# Substitutions in a nanobody modelled against a ClpS domain

A phenylalanine stood where a loop turned into a helix, offering its aromatic ring to an approaching binder. It belonged to the target, an adaptor protein ClpS core domain-containing protein from the Bacteroidota/Chlorobiota group. The binder was a nanobody of 116 residues.

Target sequence: MTSKEIKRKQSGNPGNDSAKDNFLILHNDNVHSFDYVTHALIEICEHTFEQASQCTLITHYKGKCDIKKGGLKALKPLKDALTERNLNATIN

Starting nanobody: QLQLVESGGGLVQAGGSMRLSCAASGSKDVDLAGWHRQAPGKQRELVAAIFYGATVYDDSVKGRFTISRDNTKNTVYLQMNSLKVEDTAVYYCARSDTLSSTWNYWGQGTQVTVSS

Predicted starting complex, target first:
Amino acid sequence: MTSKEIKRKQSGNPGNDSAKDNFLILHNDNVHSFDYVTHALIEICEHTFEQASQCTLITHYKGKCDIKKGGLKALKPLKDALTERNLNATIN
Amino acid sequence: QLQLVESGGGLVQAGGSMRLSCAASGSKDVDLAGWHRQAPGKQRELVAAIFYGATVYDDSVKGRFTISRDNTKNTVYLQMNSLKVEDTAVYYCARSDTLSSTWNYWGQGTQVTVSS
């Protein structure tokens, strides 16, 4: 059975994204400085400095890091904003 | 210009402990520091890194090694506990400049030999 959000009519309620757990994932690109990545996470994902610096380090050394959990509607604007900064972000 | 000098290496028995130090002189502090190691005939590998207060470790040393930094002395340390023969390597400290994720500055290396 393919995953179909149609059968789960939790429709259009942006405040209830926790009913569907997704992860925003940042992938290493070997291009951007640690300061660039850390600053982007603070601005776009509202990370604290400690959280952003940890995710930056994990992304570089482990290849990727789950940077935020939530529903697709909440995560997509963040993914798009990261992508506009030329960072490699995906949602699972 | 940044110069890095490692110290603290030597011979130690398995199960023992050793602390490596990496003093930096010259230019201003850089935010990313790390320790790498290279065993004979192997590629250099990252052991641990520190970025501001964040740390990451290779899985083979996690729980046994601790990276730390004293910014007042511009010195980075690697505390190595419960040493194993496979930890035998030349250990290099490294720093990156603030505008790059690449390791731009390297020390000369210090030999750590763990005997059984």
């Amino acid at each position: 059975m393919t995953s179909k959000e149609i059968k789960r009519k939790q429709s259009g309620n942006p405040g209830n994204d926790s009913a569907k757990d997704n992860f925003l994932i940042l992938h290493n690109d070997n291009v951007h400085s640690f300061d660039y990545v850390t600053h982007a996470l603070i601005e776009i994902c509202e990370h604290t400095f400690e959280q952003a610096s940890q995710c930056t380090l994990i992304t570089h050394y482990k290849g990727k890091c789950d940077i935020k959990k939530g529903g697709l509607k909440a995560l997509k604007p963040l993914k798009d904003a990261l992508t506009e900064r030329n960072l490699n972000a995906t949602i699972n | 210009q940044l110069q890095l000098v490692e110290s603290g290496g030597g011979l130690v028995q398995a199960g023992g402990s050793m602390r490596l130090s990496c003093a930096a002189s010259g230019s201003k502090d850089v935010d990313l520091a790390g320790w790498h190691r290279q065993a004979p005939g192997k590629q250099r590998e990252l052991v641990a890194a520190i970025f501001y207060g964040a740390t990451v470790y290779d899985d083979s040393v996690k729980g046994r090694f601790t990276i730390s930094r004293d910014n007042t002395k511009n010195t980075v340390y690697l505390q190595m506990n419960s040493l194993k023969v496979e930890d035998t390597a030349v250990y290099y400290c490294a720093r990156s400049d603030t505008l790059s994720s690449t390791w731009n500055y390297w020390g000369q290396g210090t030999q750590v030999t763990v005997s059984s």

All structures were predicted, and the effect of each substitution was judged by computation rather than measured. Numbering ran sequentially along each chain, not by an antibody scheme.

In the starting model, that phenylalanine, Phe34, met binder Leu32 in CDR1 and Phe51 in CDR2. The CDR2 loop also covered a helical surface from target Phe49 to Tyr61, where framework Leu46 joined in. Each candidate was made from and compared with the baseline, the best design so far.

## F51V/S101A

Computed binding went down with F51V/S101A. Binder Phe51 had nestled among target Phe34, Ser53, Thr56 and Leu57, while Ser101 in CDR3 only grazed target His60. Valine may have been too small to replace the ring, but the candidate could not be placed reliably.

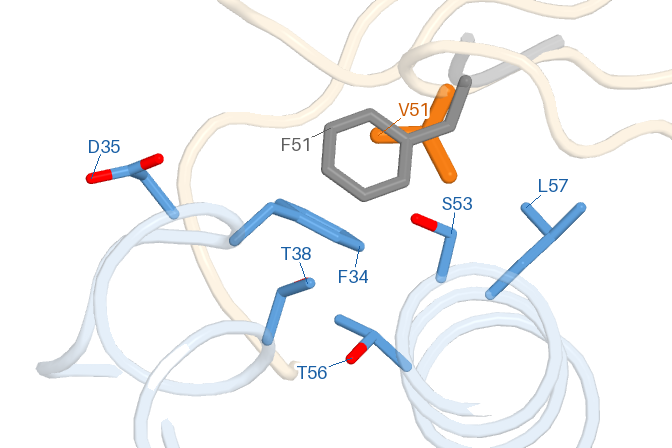
F51V is shown by target Phe34, Thr56 and Leu57, with the old side chain gray, the new one orange and target residues blue. These views use one predicted model apiece and draw its polar contacts as dashes; some don't hold up in repeat predictions, and the text doesn't count them.

## F51Q/V56M

Predicted affinity was lower for F51Q/V56M. Glutamine brought a polar amide to a largely nonpolar patch, and flexible methionine replaced CDR2 Val56, which had rested on target Leu57 and Tyr61. Either could have loosened the packing, though the modelled complex was too uncertain to tell.

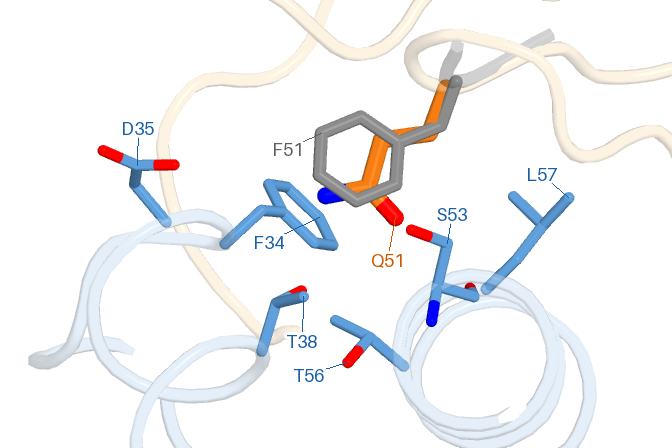
F51Q is shown among target Phe34, Ser53, Thr56 and Leu57.

## L32Y/Y52F

L32Y/Y52F sent computed binding sharply down. Binder Leu32 had lain against target Phe34 and Leu57, and binder Tyr52 against target Phe49. A tyrosine at position 32 might have crowded its neighbors, but no dependable arrangement emerged to show this.

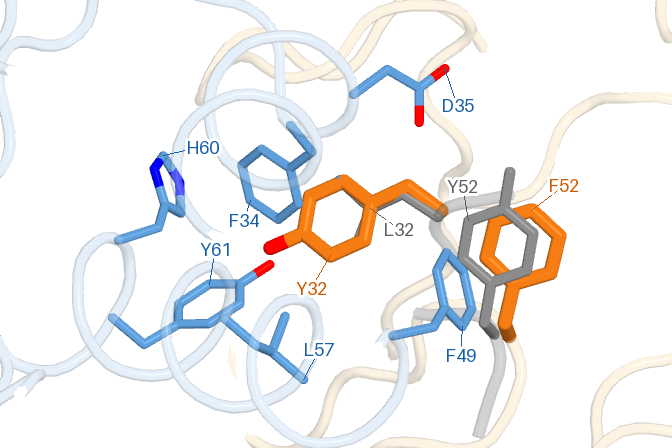
L32Y/Y52F is laid onto the earlier design's pose, near target Phe34, Phe49 and Leu57.

## F51L/S101E

With F51L/S101E, predicted affinity was lower. Leucine kept position 51 hydrophobic but gave up the flat ring beside target Phe34, while glutamate added length and charge where serine had approached target His60. The new contacts remained unresolved.

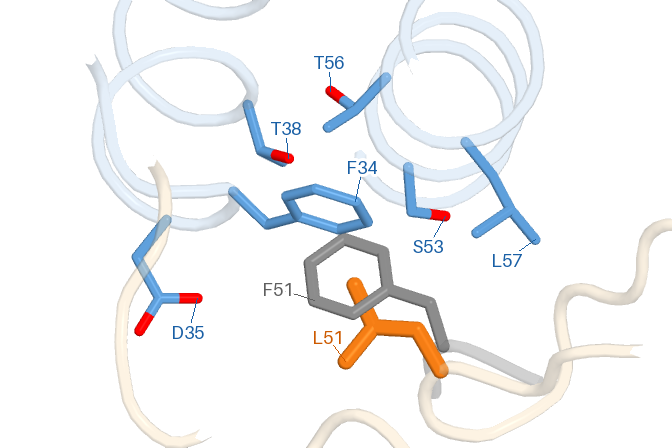
F51L is superimposed on the earlier design's pose, beside target Phe34, Thr56 and Leu57.

## L32F/S101D

Computed binding fell for L32F/S101D. A rigid ring replaced the leucine next to target Phe34 and Leu57, and a carboxylate replaced the hydroxyl near target His60. Crowding and the cost of burying a charge were both plausible, but the binder's placement was doubtful.

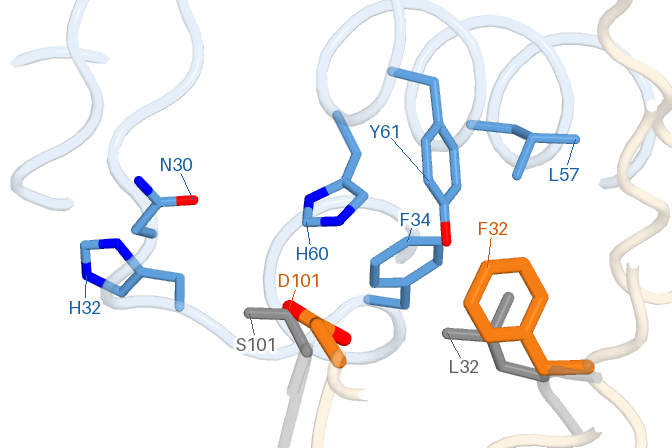
L32F/S101D is drawn with target Asn30, His32, Phe34, Leu57 and His60.

## A54V/W103F

The A54V/W103F candidate had lower predicted affinity. Ala54 in CDR2 had sat against target Ser53 and Gln54, whereas Trp103 in CDR3 had no persistent contact. Branched valine may have needed more room than the helix allowed, although no trustworthy complex confirmed it.

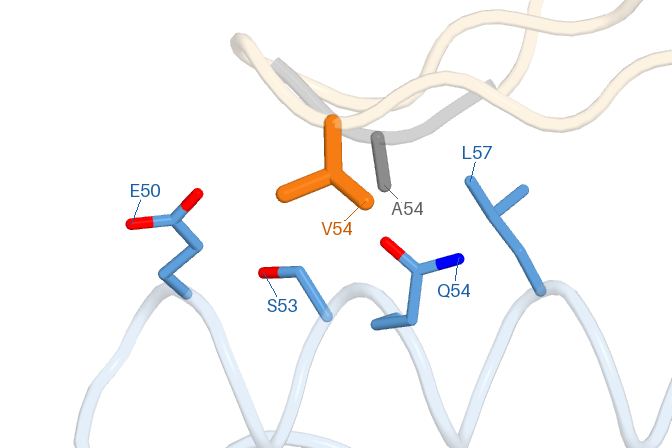
A54V is shown beside target Glu50, Ser53, Gln54 and Leu57.

## Y52R/A54V

Y52R/A54V brought computed binding down. Arginine removed the aromatic partner of target Phe49, and the binder found no convincing position. Both candidates carrying Val54 thus lost ground, which suggested a tight space without isolating the cause.

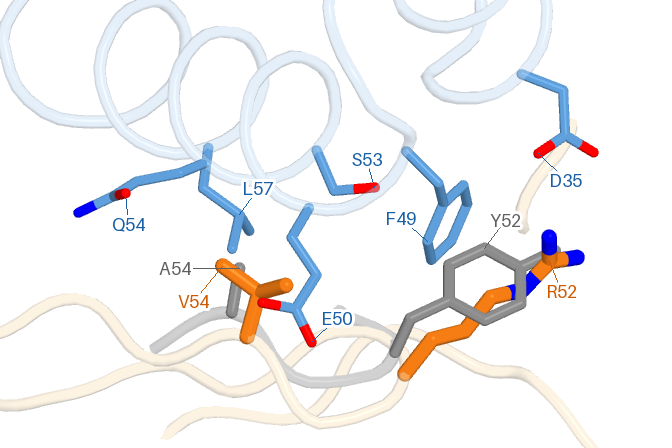
Y52R/A54V appears with target Phe49, Glu50, Ser53 and Gln54.

## L99I/S101F

Predicted affinity was lower after L99I/S101F, both in CDR3. Binder Leu99 had lacked a lasting contact, and Ser101 had only brushed target His60. The bulky phenylalanine may have disturbed the loop, but its contacts could not be established.

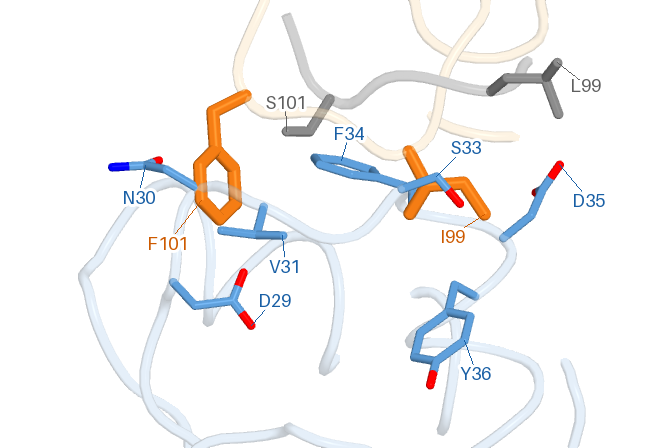
L99I/S101F is overlaid on the earlier design's pose, near target Asn30, Ser33, Phe34 and Asp35.

## S96A/L99I

S96A/L99I left computed binding about level, so the starting design remained the baseline. In CDR3, position 96 still had no steady partner, and Ile99 skimmed target Ser33. The binder shifted, gaining a hydrogen bond from Thr98 to target Asp35 and separating its Asp31 from that like charge. Binder Phe51 lost contact with target Thr56, perhaps offsetting those gains.

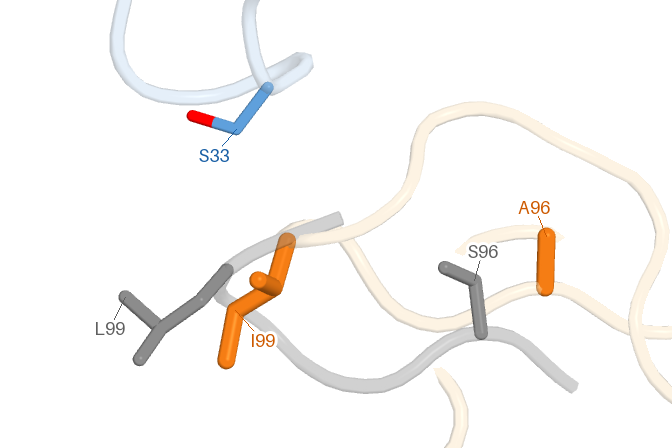
S96A/L99I is shown with target Ser33.

## L99S/S101N

Computed binding went up with L99S/S101N, which became the baseline. Where serine had scarcely reached the target, Asn101 hydrogen-bonded to the backbone of target Asn30 and His32, lay against Phe34 and His60, and made a backbone hydrogen bond to His60. A neutral amide suits exposed backbone because it can both donate and accept hydrogen bonds.

Binder Ser99 lightly touched target Ser33 and Asp35. Binder Thr98 gained backbone pairing with target Phe34 and Asp35 and a further hydrogen bond to Asp35, while binder Asp31 no longer lay near that acid. Asn101 seemed the likelier contributor, but Ser99 may have helped the loop settle.

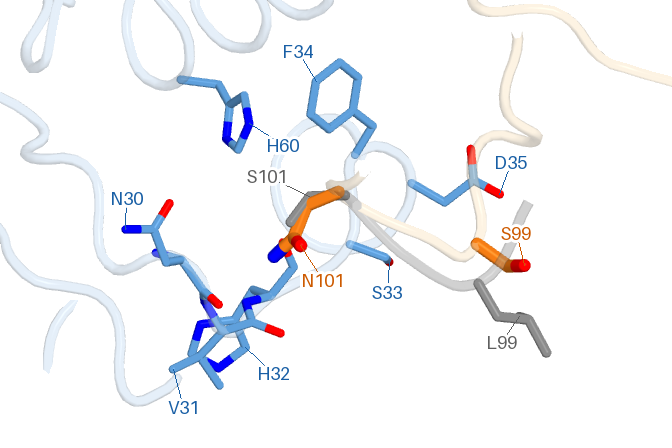
L99S/S101N is shown among target Asn30, His32, Ser33, Phe34, Asp35 and His60.

## V56L/T98P

Predicted affinity was essentially unchanged by V56L/T98P, and neither substitution was retained. Leu56 met target Leu57, Tyr61 and Lys62, as valine had. Pro98 preserved the backbone pairing but lost threonine's additional hydrogen bond to target Asp35. The effects may have been small or may have cancelled.

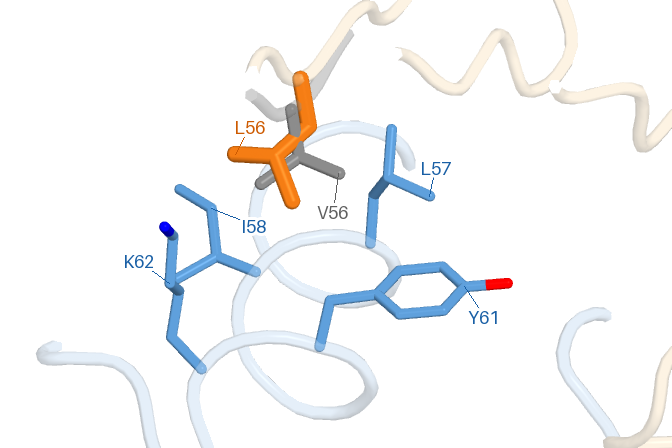
V56L is drawn against target Leu57, Ile58, Tyr61 and Lys62.

## L32T/D58F

L32T/D58F gave much lower predicted affinity. Threonine offered less nonpolar surface than the leucine on target Phe34, and phenylalanine replaced a CDR2 aspartate at the fringe of target Lys62. Lost packing or charge attraction could have mattered, but the binding geometry was unreliable.

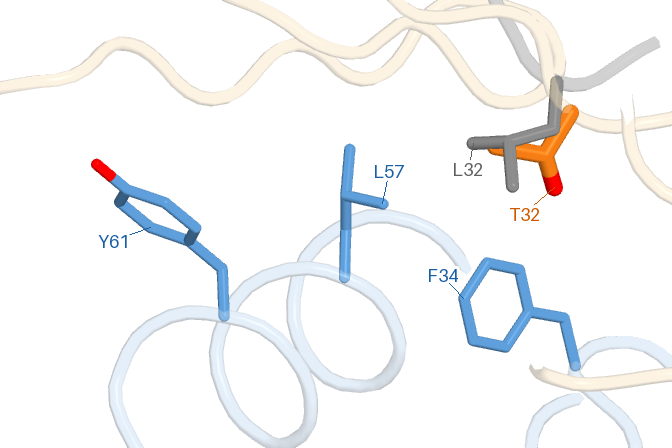
L32T is shown near target Phe34, Leu57 and Tyr61.

## Y52F/T98S

Predicted affinity was higher for Y52F/T98S, and both substitutions entered the baseline. Phe52 remained on target Phe49, where a ring without a hydroxyl may have been easier to bury. Ser98 kept threonine's hydrogen bonds to target Phe34 and Asp35 but no longer pressed against Asp35. No new contact explained the gain.

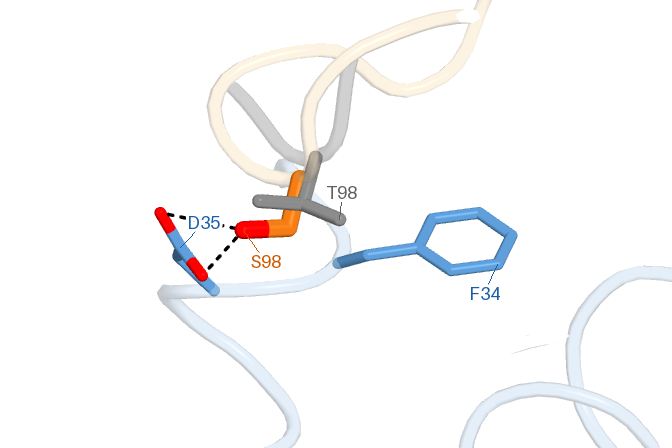
T98S is shown beside target Phe34 and Asp35.

## L32V/S98H

Computed binding dropped steeply with L32V/S98H. The shorter Val32 still reached target Phe34. His98 leaned on target Asp35 and kept its backbone bond there, but lost the other bond to Asp35 and the backbone bond to Phe34. Binder Asn101 also came away from Phe34, suggesting that histidine's bulk had displaced CDR3.

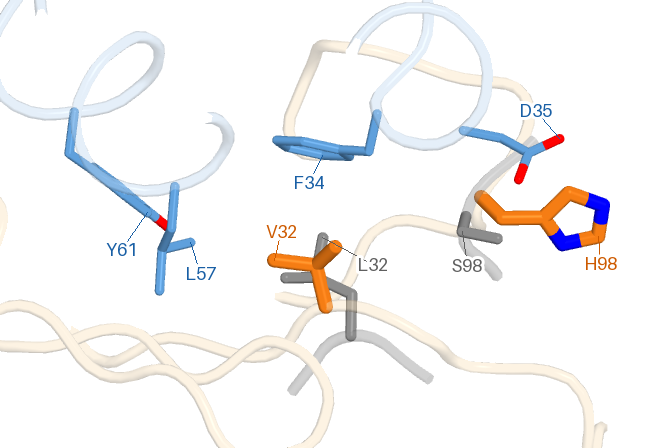
L32V/S98H appears with target Phe34, Asp35, Leu57 and Tyr61.

## F52W/Y57F

F52W/Y57F lowered predicted affinity. Trp52 still contacted target Phe49, and Phe57 in CDR2 retained the backbone hydrogen bond to target Lys62. The contacts did not account for the decline, which might have reflected the larger indole or the missing hydroxyl.

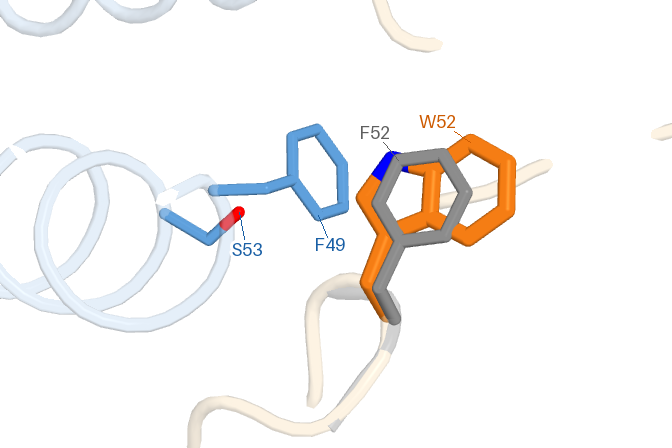
F52W is drawn with target Phe49 and Ser53.

## V56L/N104D

With V56L/N104D, computed binding went up, and the candidate became the baseline. The longer Leu56 reached target Ile58 while keeping Leu57, Tyr61 and Lys62, plausibly burying more hydrophobic surface. Position 104 in CDR3 had no stable contact before or after. Since V56L had brought no net gain alongside T98P, an indirect contribution from the new charge remained possible.

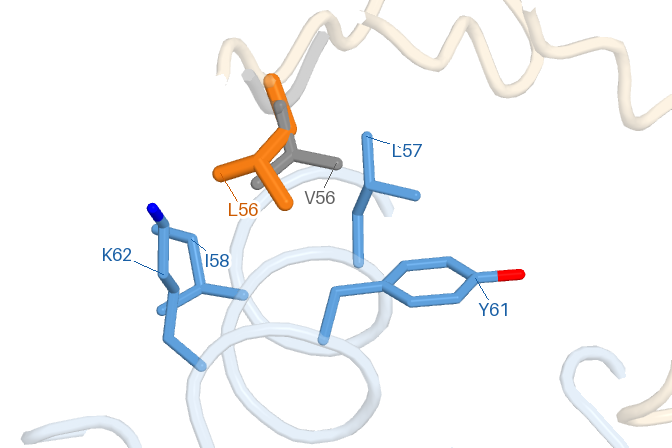
V56L is shown among target Leu57, Ile58, Tyr61 and Lys62.

## F52Y/S98P

Predicted affinity was far lower for F52Y/S98P. Tyr52 stayed on target Phe49, while Pro98 kept the backbone bond to target Asp35 but lost that to Phe34. Proline's rigidity may have strained the loop, although its earlier tolerance alongside Tyr52 and Leu56 argued against a simple clash.

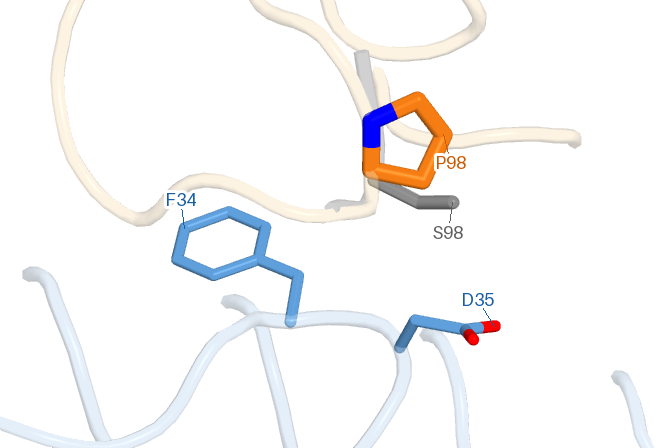
S98P is shown next to target Phe34 and Asp35.

## F52Y/T102G

Computed binding went down markedly with F52Y/T102G. Tyr52 again met target Phe49, and CDR3 position 102 had no regular partner as either residue. However, binder Asn101 lost its hydrogen bond to the backbone of target His32 and its packing against His32 and Phe34. Glycine may have loosened the loop, though the restored tyrosine could also have contributed.

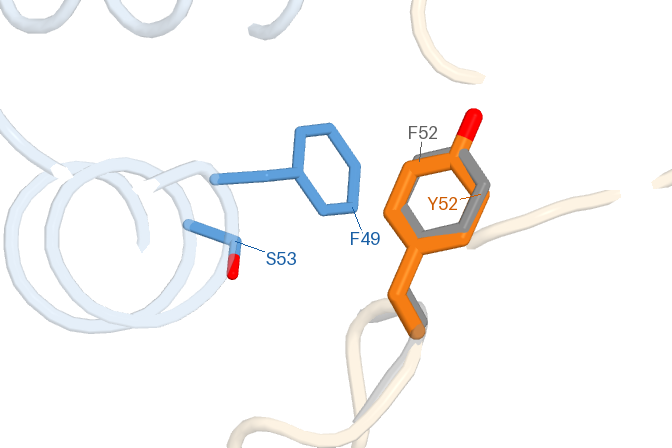
F52Y appears beside target Phe49 and Ser53.

## The resulting design and the target's preferences

The best design combined Y52F/V56L/T98S/L99S/S101N/N104D. Its predicted affinity was far higher than that of the start, and its interface was modelled with confidence.

Final sequence: QLQLVESGGGLVQAGGSMRLSCAASGSKDVDLAGWHRQAPGKQRELVAAIFFGATLYDDSVKGRFTISRDNTKNTVYLQMNSLKVEDTAVYYCARSDSSSNTWDYWGQGTQVTVSS

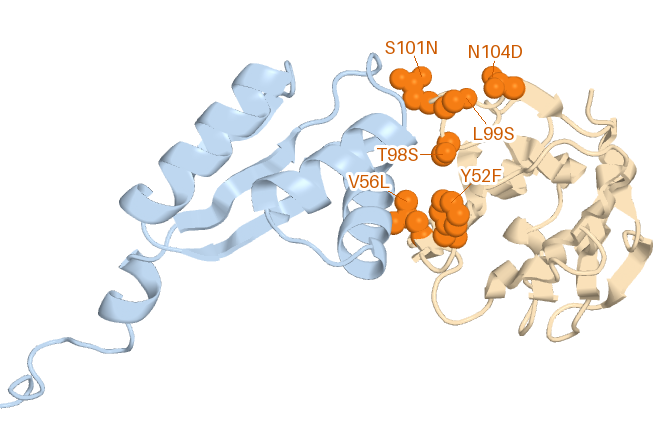
The whole final complex is shown with the target pale blue, the binder pale orange and side chains that differ from the start as orange spheres.

The predictions favored hydrophobic coverage of the target's helices: binder Leu32 and Phe51 on target Phe34, Phe52 on target Phe49, a small Ala54 against target Ser53 and Gln54, and Leu56 across target Leu57, Ile58, Tyr61 and Lys62. Binder Leu46 and Trp103 also met Tyr61, while binder Thr55 and Tyr57 supplied backbone hydrogen bonds.

Around the target's loop, the predictions favored compact, neutral, polar residues. Binder Ser98 paired with the backbone of target Phe34 and Asp35, Ser100 with that of Phe34, and Asn101 linked target Asn30, His32 and His60.

Because substitutions came in pairs, individual preferences remained inferences. Within that limit, the predictions argued against replacing binder Leu32 or Phe51, enlarging Ala54, or putting arginine or tryptophan at position 52. In CDR3, they disfavored acidic or bulky residues at 101, histidine at 98 and glycine at 102, while proline at 98 was tolerated only in an earlier baseline.